# Reading a minibinder's interface with an NlpC/P60 protein

The starting design is an 81-residue minibinder that lays two helices against an NlpC/P60 domain-containing protein from an Actinomycetes bacterium.

Target sequence: MATRQQEVDKALTLRRQIKSTYEQLQRKLVTAQGVAQTHGTGRDGKAALAWGMKFVGSGANYDGLCLGFVDDAYAPPGGRMPTAIAQWYRTKSAGVAHPKNRNPPVGAQVFWWSGNPAKHVAIYAGGGMVLTTGAEGGRVGLVTMEHLDGYGPYLGWADAYYG

Starting design: MSESEESSGRVGLSDKEQLKIAIFIREDISEIIREARKGDPGARRDLREMRRVAREFRRMLTSEEAKSILDSLIREVERFL

Computed backbone of the complex, before any changes:
């Protein structure tokens, strides 16, 4: 009985510690690495990351929905694409994609030619880390770009472009 | 003077954006075909994936020119496969 409540309390404490640690680092990473531009979004890249960080260790409603999670983070009023790979081609068409460049600014959308038919997209969090669905247990998490290279070839990064 | 409102289908893409997308897909398909002709073992799988991407955009887009490009690409991939 008390053990279940204790496990819930421990998980909540750990989540707060992870968020606090990331927020402290984020200011340094933005200074060193810049912030990506956004187009037609409701949130800029820093705000999108802050929103998405709330789902670290959870976010089961986003399992298999990598672009859906990313879209909700930027909260565009319209212009959502059906798949990550479709969004990649739109960013190329808009002139805001950077194929094969591995030095994204904070808040950029980052893309892989994964084994998933929709392919994969995540949000660059700085320091070589990305905020992504499909992390441990299929949940939202922070992982390295190198971890996602195991999904398939890296495509590049782009501004969050919705119109 | 009033500009015609661009109807870009379901996702809000201008005709110019739609054409550029079709052209970028064509460029990528052409490269994969070259790799397949060199014997790259993954290239046929990648062509099937790109055909799916082309079909997805074909369904979404409203530009007749962009759709025509995608139709030609899909046929070319099908002949190759």
């Amino acid at each position: 009985m008390a053990t279940r409540q204790q496990e819930v309390d421990k998980a909540l404490t750990l989540r707060r510690q992870i968020k606090s640690t990331y927020e402290q680092l984020q200011r340094k990473l933005v200074t060193a690495q810049g912030v990506a531009q956004t187009h037609g979004t409701g949130r800029d890249g820093k705000a999108a990351l802050a929103w998405g960080m709330k789902f670290v260790g959870s976010g089961a409603n986003y399992d298999g929905l990598c672009l859906g999670f990313v879209d909700d983070a930027y909260a565009p009023p319209g212009g959502r694409m059906p798949t990550a790979i479709a969004q990649w081609y739109r960013t190329k068409s808009a002139g805001v994609a950077h194929p094969k460049n591995r030095n994204p600014p904070v808040g950029a959308q980052v893309f892989w030619w994964s084994g998933n038919p929709a392919k994969h997209v995540a949000i660059y969090a700085g320091g070589g880390m990305v905020l992504t669905t499909g992390a441990e247990g299929g949940r939202v998490g922070l992982v390295t770009m190198e971890h996602l290279d195991g999904y398939g070839p890296y495509l590049g990064w782009a501004d969050a472009y919705y119109g | 003077m009033s500009e015609s409102e661009e109807s870009s289908g379901r996702v809000g893409l201008s005709d110019k954006e739609q054409l550029k997308i079709a052209i970028f897909i064509r460029e990528d398909i052409s490269e994969i075909i070259r790799e397949a002709r060199k014997g790259d073992p993954g290239a046929r799988r990648d062509l099937r994936e790109m055909r799916r991407v082309a079909r997805e955009f074909r369904r979404m887009l409203t530009s007749e020119e962009a759709k025509s490009i995608l139709d030609s690409l899909i046929r070319e991939v099908e002949r190759f496969l």

The binder's helices meet around target Y89. Helix 1 also reaches target K92, S93 and Y161, while helix 2 runs from W113 and K119 across to M81, P82 and T83. All structures and binding effects here come from computation, not experiment.

Each step makes swaps in the working design, the best binder so far, and is compared with it.

## Along both helices

Binder K20 rests against target S93. Is K to I at position 20 predicted to favour binding? It strongly disfavours it, and no reliable pose emerges. A short, branched hydrocarbon may suit this polar spot less than a long, charged side chain.

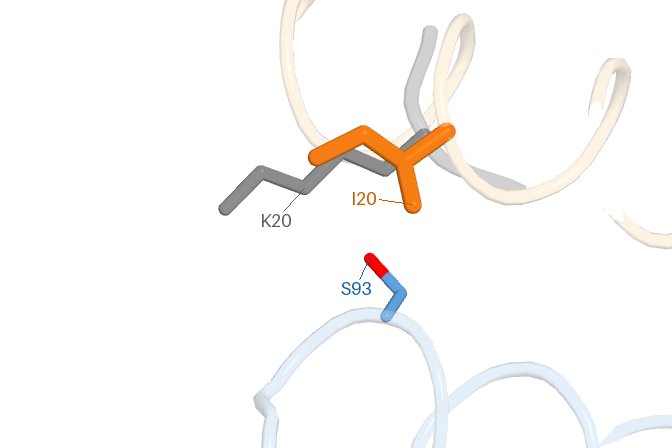
K to I at position 20 near target S93, with the old side chain gray, the new one orange and target residues blue. Throughout, dashed lines are the polar contacts of just the one model drawn; the text counts only contacts that most of the models share.

Binder E49 touches target W113 and forms a salt bridge with K119, while V53 contacts target I85 and Y89. Do E to I at position 49 and V to I at position 53 give better predicted affinity? No, poorer, with an uncertain pose. Isoleucine cannot form the salt bridge, a plausible cost, though neither swap is tested alone.

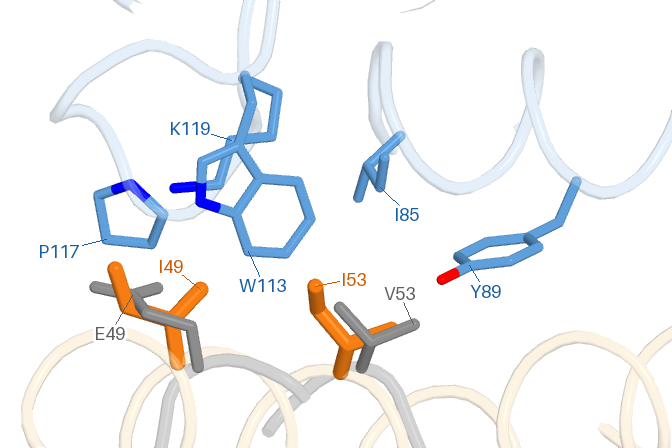
Isoleucines at positions 49 and 53, with target I85, Y89, W113 and K119.

Binder E17 hydrogen-bonds to target Y161 and, through backbone, to S93, which K20 also touches. Do E to T at position 17 and K to L at position 20 make a predicted gain-of-binding variant? No, it loses binding and cannot be placed confidently. Threonine may fall short of Y161, and leucine removes a charge.

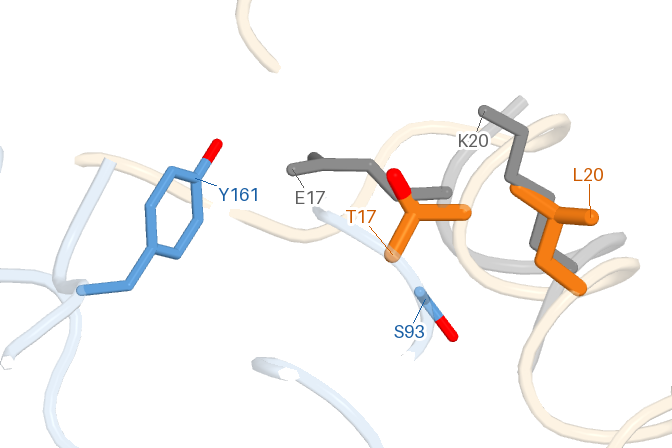
Threonine at 17 and leucine at 20, with target S93 and Y161.

Binder I21 lies against target Y89 and S93, and F24 against Y89 and K92. Do I to R at position 21 and F to Y at position 24 make a stronger, weaker or unchanged binder? A much weaker one is predicted, with no dependable pose. Both add polar groups where nonpolar packing around Y89 probably matters.

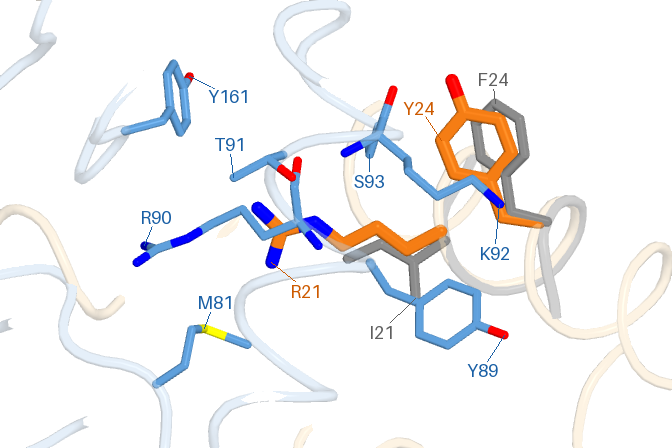
Arginine at 21 and tyrosine at 24, overlaid on the earlier pose near target Y89, K92 and S93.

Binder F24 covers target Y89 and K92, and E49 meets W113 and K119. Would F to R at position 24 with E to H at position 49 be a gain or a loss? A large predicted loss, with the pose unresolved. Removing a ring and an acid, while adding positive charge near a target lysine, could explain it.

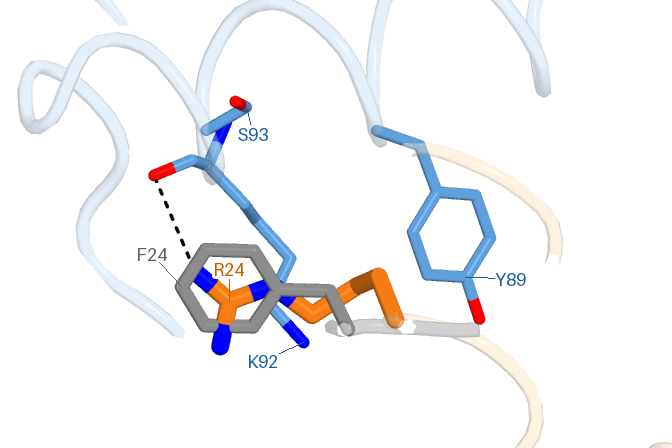
F to R at position 24, with target Y89, K92 and S93.

Binder M50 touches target Y89 and W113, and M60 touches P82. Which way does predicted affinity move with M to W at position 50 and M to A at position 60? Sharply downward, without a trustworthy pose. Tryptophan may crowd the target's rings, while alanine probably leaves a gap.

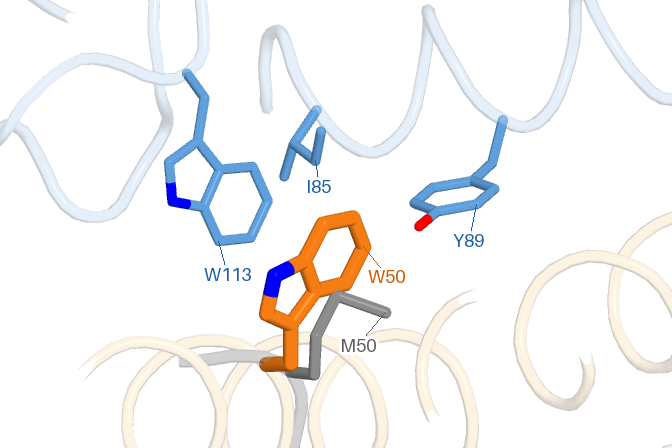
M to W at position 50, overlaid on the earlier pose with target I85, Y89 and W113.

## Helix 1 and the W113 edge

Binder E35, on helix 1, has no steady target contact. Does E to K at position 35 favour binding? It is predicted to favour it greatly, and the swap joins the working design. K35 makes no steady contact either, although binder V11 gains a backbone hydrogen bond to target R90. Local contacts do not explain the gain.

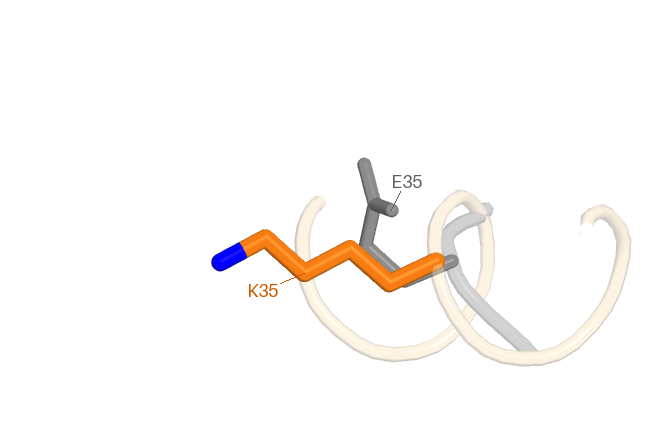
E to K at position 35, with no target residue close enough to draw.

Binder E17 bonds to target S93 and Y161, and I25 sits against Y89. Do E to D at position 17 and I to D at position 25 improve predicted affinity? No, it is far poorer, and the pose is doubtful. Burying an acid against Y89 is probably costly, and position 17 also loses reach.

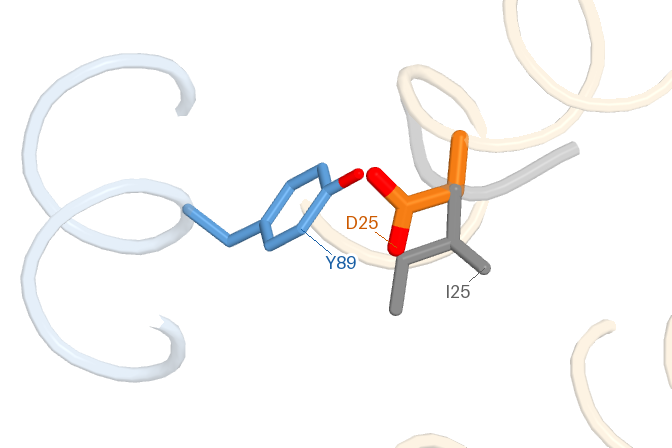
I to D at position 25, overlaid on the earlier pose beside target Y89.

Binder I25 contacts target Y89, and E49 contacts W113 and K119. Do I to V at position 25 and E to D at position 49 make a gain-of-binding variant? Yes, it gains predicted binding, and both swaps are kept. V25 still meets Y89, while D49 retains the W113 contact and salt bridge and now nestles against K119. Shortening seems acceptable when each side chain keeps its chemistry.

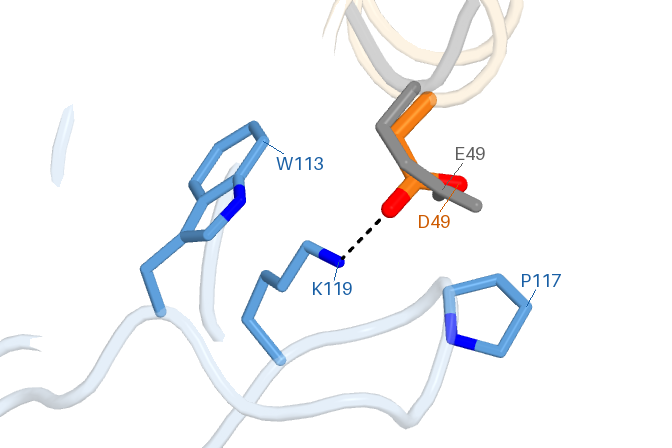
E to D at position 49, with target W113, P117 and K119.

Binder F24 now spans target Y89, K92 and S93, whereas I32 has no steady target contact. Do F to A at position 24 and I to L at position 32 leave the binder stronger, weaker or unchanged? Much weaker, by prediction. A24 reaches only Y89 and L32 stays out of contact, so the missing ring is the likelier cause.

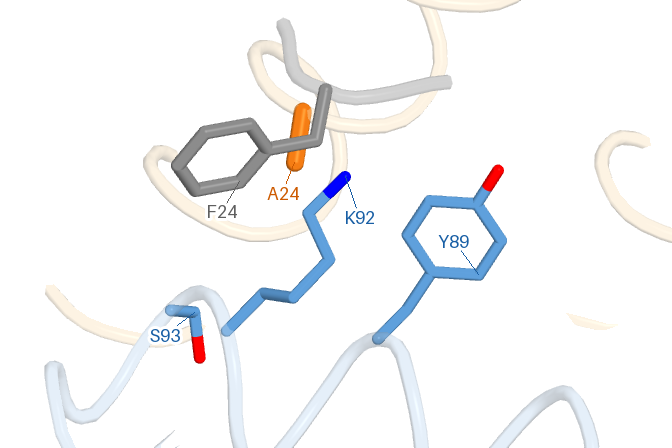
F to A at position 24, with target Y89, K92 and S93.

## The rim of the site

Binder M1 has no steady target contact, while E56 touches target P82 and T83 and hydrogen-bonds to T83. Would M to N at position 1 with E to Y at position 56 be a gain or a loss? A heavy predicted loss. Y56 meets P82 and A86 but drops the hydrogen bond, and binder M60 loses target M81 and P82. The ring may displace its neighbour.

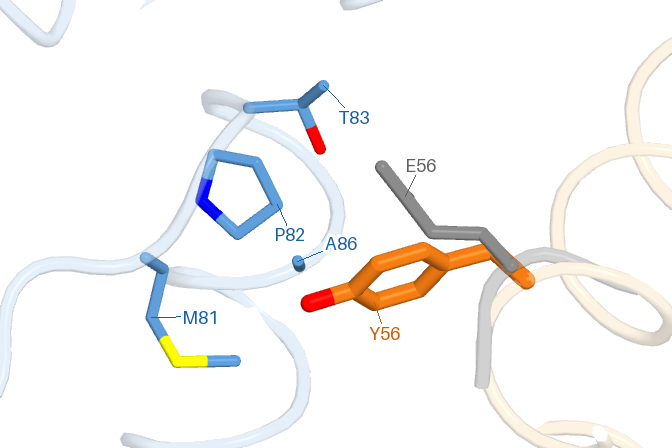
E to Y at position 56, with target M81, P82, T83 and A86.

Binder L13 leans on target R90, and K20 on S93. Where does predicted affinity go with L to W at position 13 and K to F at position 20? Steeply downward. Both contacts survive and W13 adds target M81, but the pose shifts, parting binder I21 from target Y89 and binder D49 from W113. The added bulk may unseat the helices.

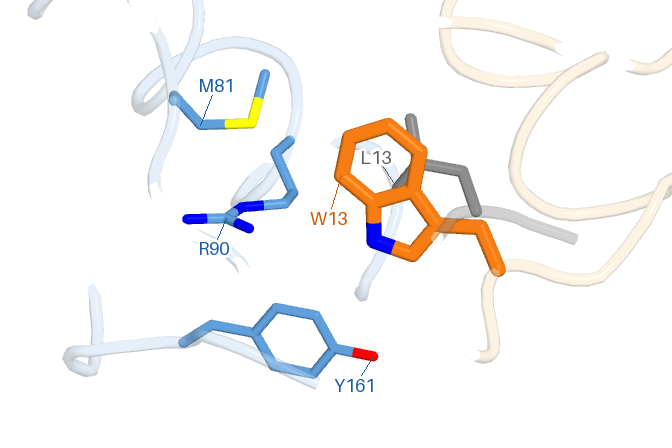
L to W at position 13, with target M81, R90 and Y161.

Binder K20 touches target S93, and M50 touches Y89 and W113. Do K to M at position 20 and M to Q at position 50 favour binding? They strongly disfavour it in the prediction. M20 keeps S93, while Q50 keeps W113 but trades Y89 for a hydrogen bond to target P117's backbone. The pose shifts: binder E17 leaves target Y161 for R90, and binder D49 stops packing against W113 and K119. The new contacts apparently fail to compensate.

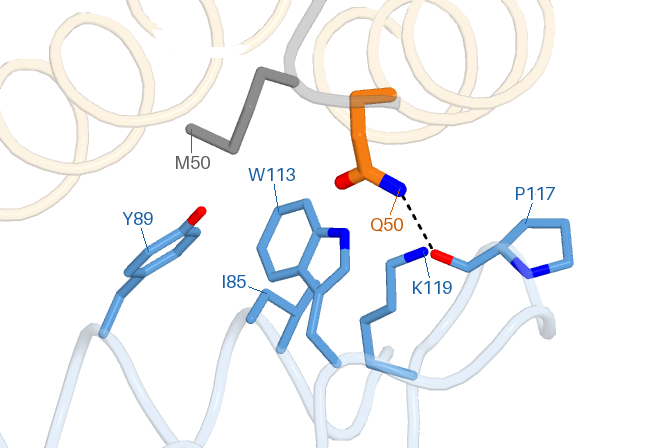
M to Q at position 50, with target I85, Y89, W113, P117 and K119.

## Around target Y89 and W113

Binder D28 touches and hydrogen-bonds to target Y89, as E56 does to T83 beside P82. Do D to L at position 28 and E to L at position 56 give better predicted affinity? No, far poorer, with no convincing pose. Leucine's side chain cannot make either bond, a likely reason.

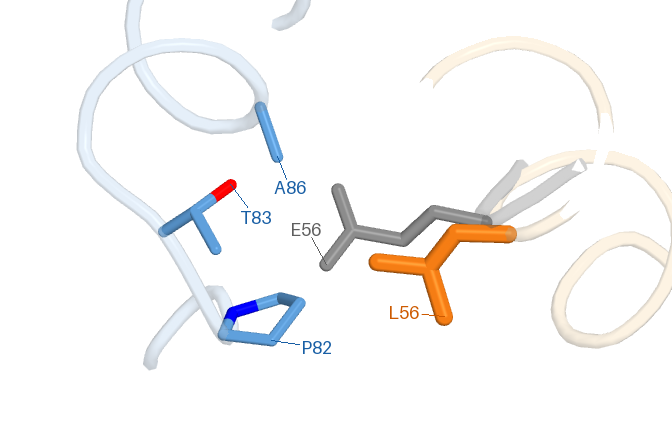
E to L at position 56, overlaid on the earlier pose with target P82, T83 and A86.

Binder D28 has that same hold on target Y89. Is D to N at position 28 alone a gain-of-binding variant? No, predicted binding falls greatly and the pose is uncertain. Asparagine is similar in size and can hydrogen-bond, so the negative charge, close to target K92, probably matters.

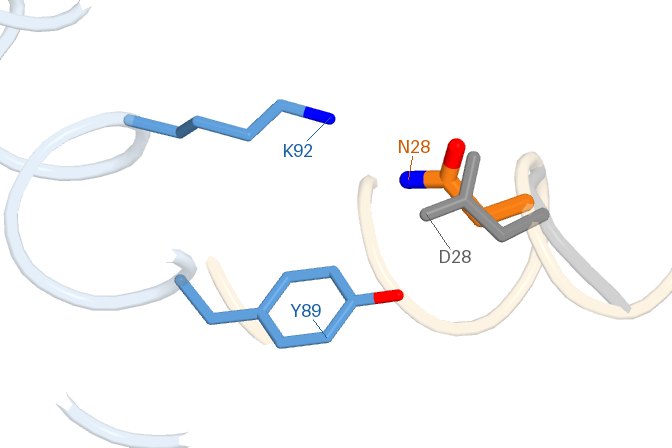
D to N at position 28, overlaid on the earlier pose with target Y89 and K92.

Binder D46 hydrogen-bonds to target W113. Does D to M at position 46 make a stronger, weaker or unchanged binder? A weaker one is predicted. M46 lies against target W113 and P153, and binder D49 takes over the hydrogen bond. However, packing on target K119, Y89 and P82 lapses along helix 2, which may outweigh the additions.

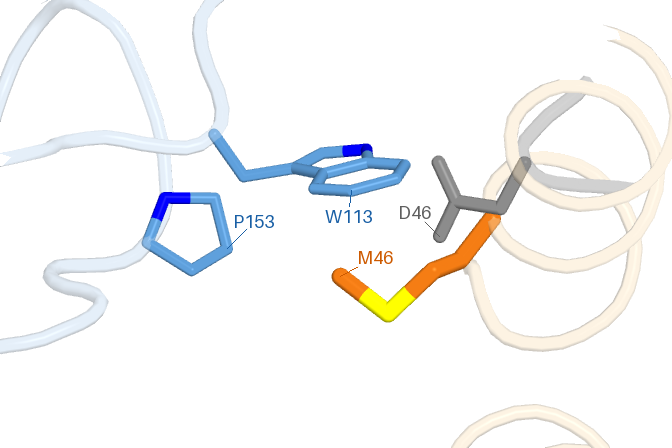
D to M at position 46, with target W113 and P153.

Binder K20 contacts target S93, and V53 contacts I85 and Y89. Would K to R at position 20 with V to I at position 53 be a gain or a loss? A predicted gain, and both are kept. R20 adds a hydrogen bond to S93's backbone, and I53 extends to target W113. Either may help, despite some lost packing elsewhere on helix 2. The earlier loss with I53 thus more likely reflects its partner, I49.

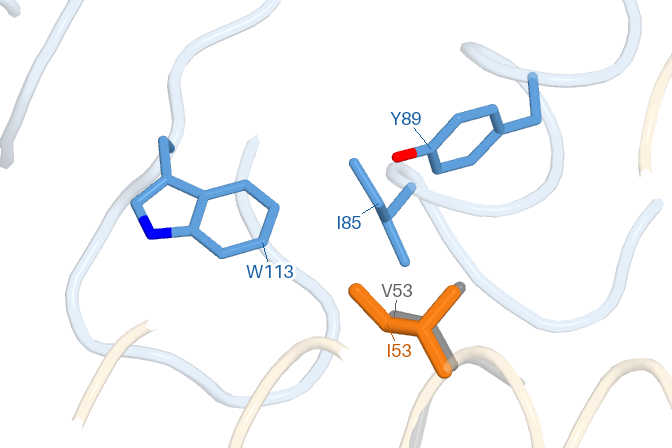
V to I at position 53, with target I85, Y89 and W113.

## What this target wants

The best design carries binder R20, V25, K35, D49 and I53. It is predicted to bind far better than the start, with a confidently modelled interface.

Final design: MSESEESSGRVGLSDKEQLRIAIFVREDISEIIRKARKGDPGARRDLRDMRRIAREFRRMLTSEEAKSILDSLIREVERFL

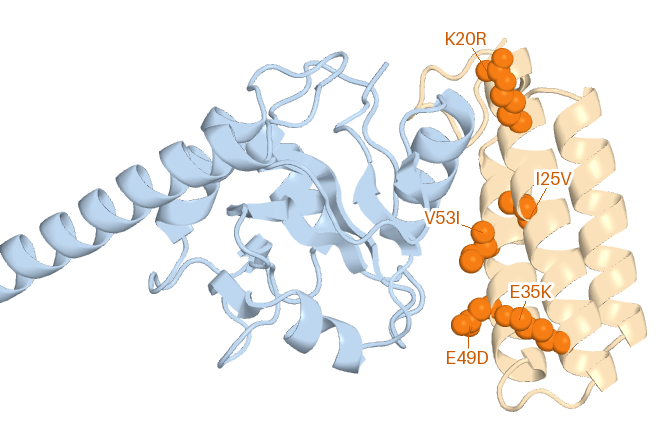
The final complex, with the target pale blue, the binder pale orange and changed side chains as orange spheres.

The predictions favour a nonpolar core around target Y89: binder I21, F24, V25, I53 and the untested F57, flanked by methionines at 50 and 60. Around it they favour acids: E17 for target Y161, D28 for Y89 and K92, D46 for W113, and D49 for K119. Position 20 suits a long, basic side chain facing S93. Glutamate at 56 fares better than the alternatives tried, and lysine at 35 helps for unclear reasons.

The predictions argue against putting charge in the core, removing the F24 ring, neutralising the acids, or adding bulky rings at 13, 20, 50 or 56. Most of these lessons rest on paired swaps, and only those at positions 20, 28, 35 and 46 have support from a swap made alone.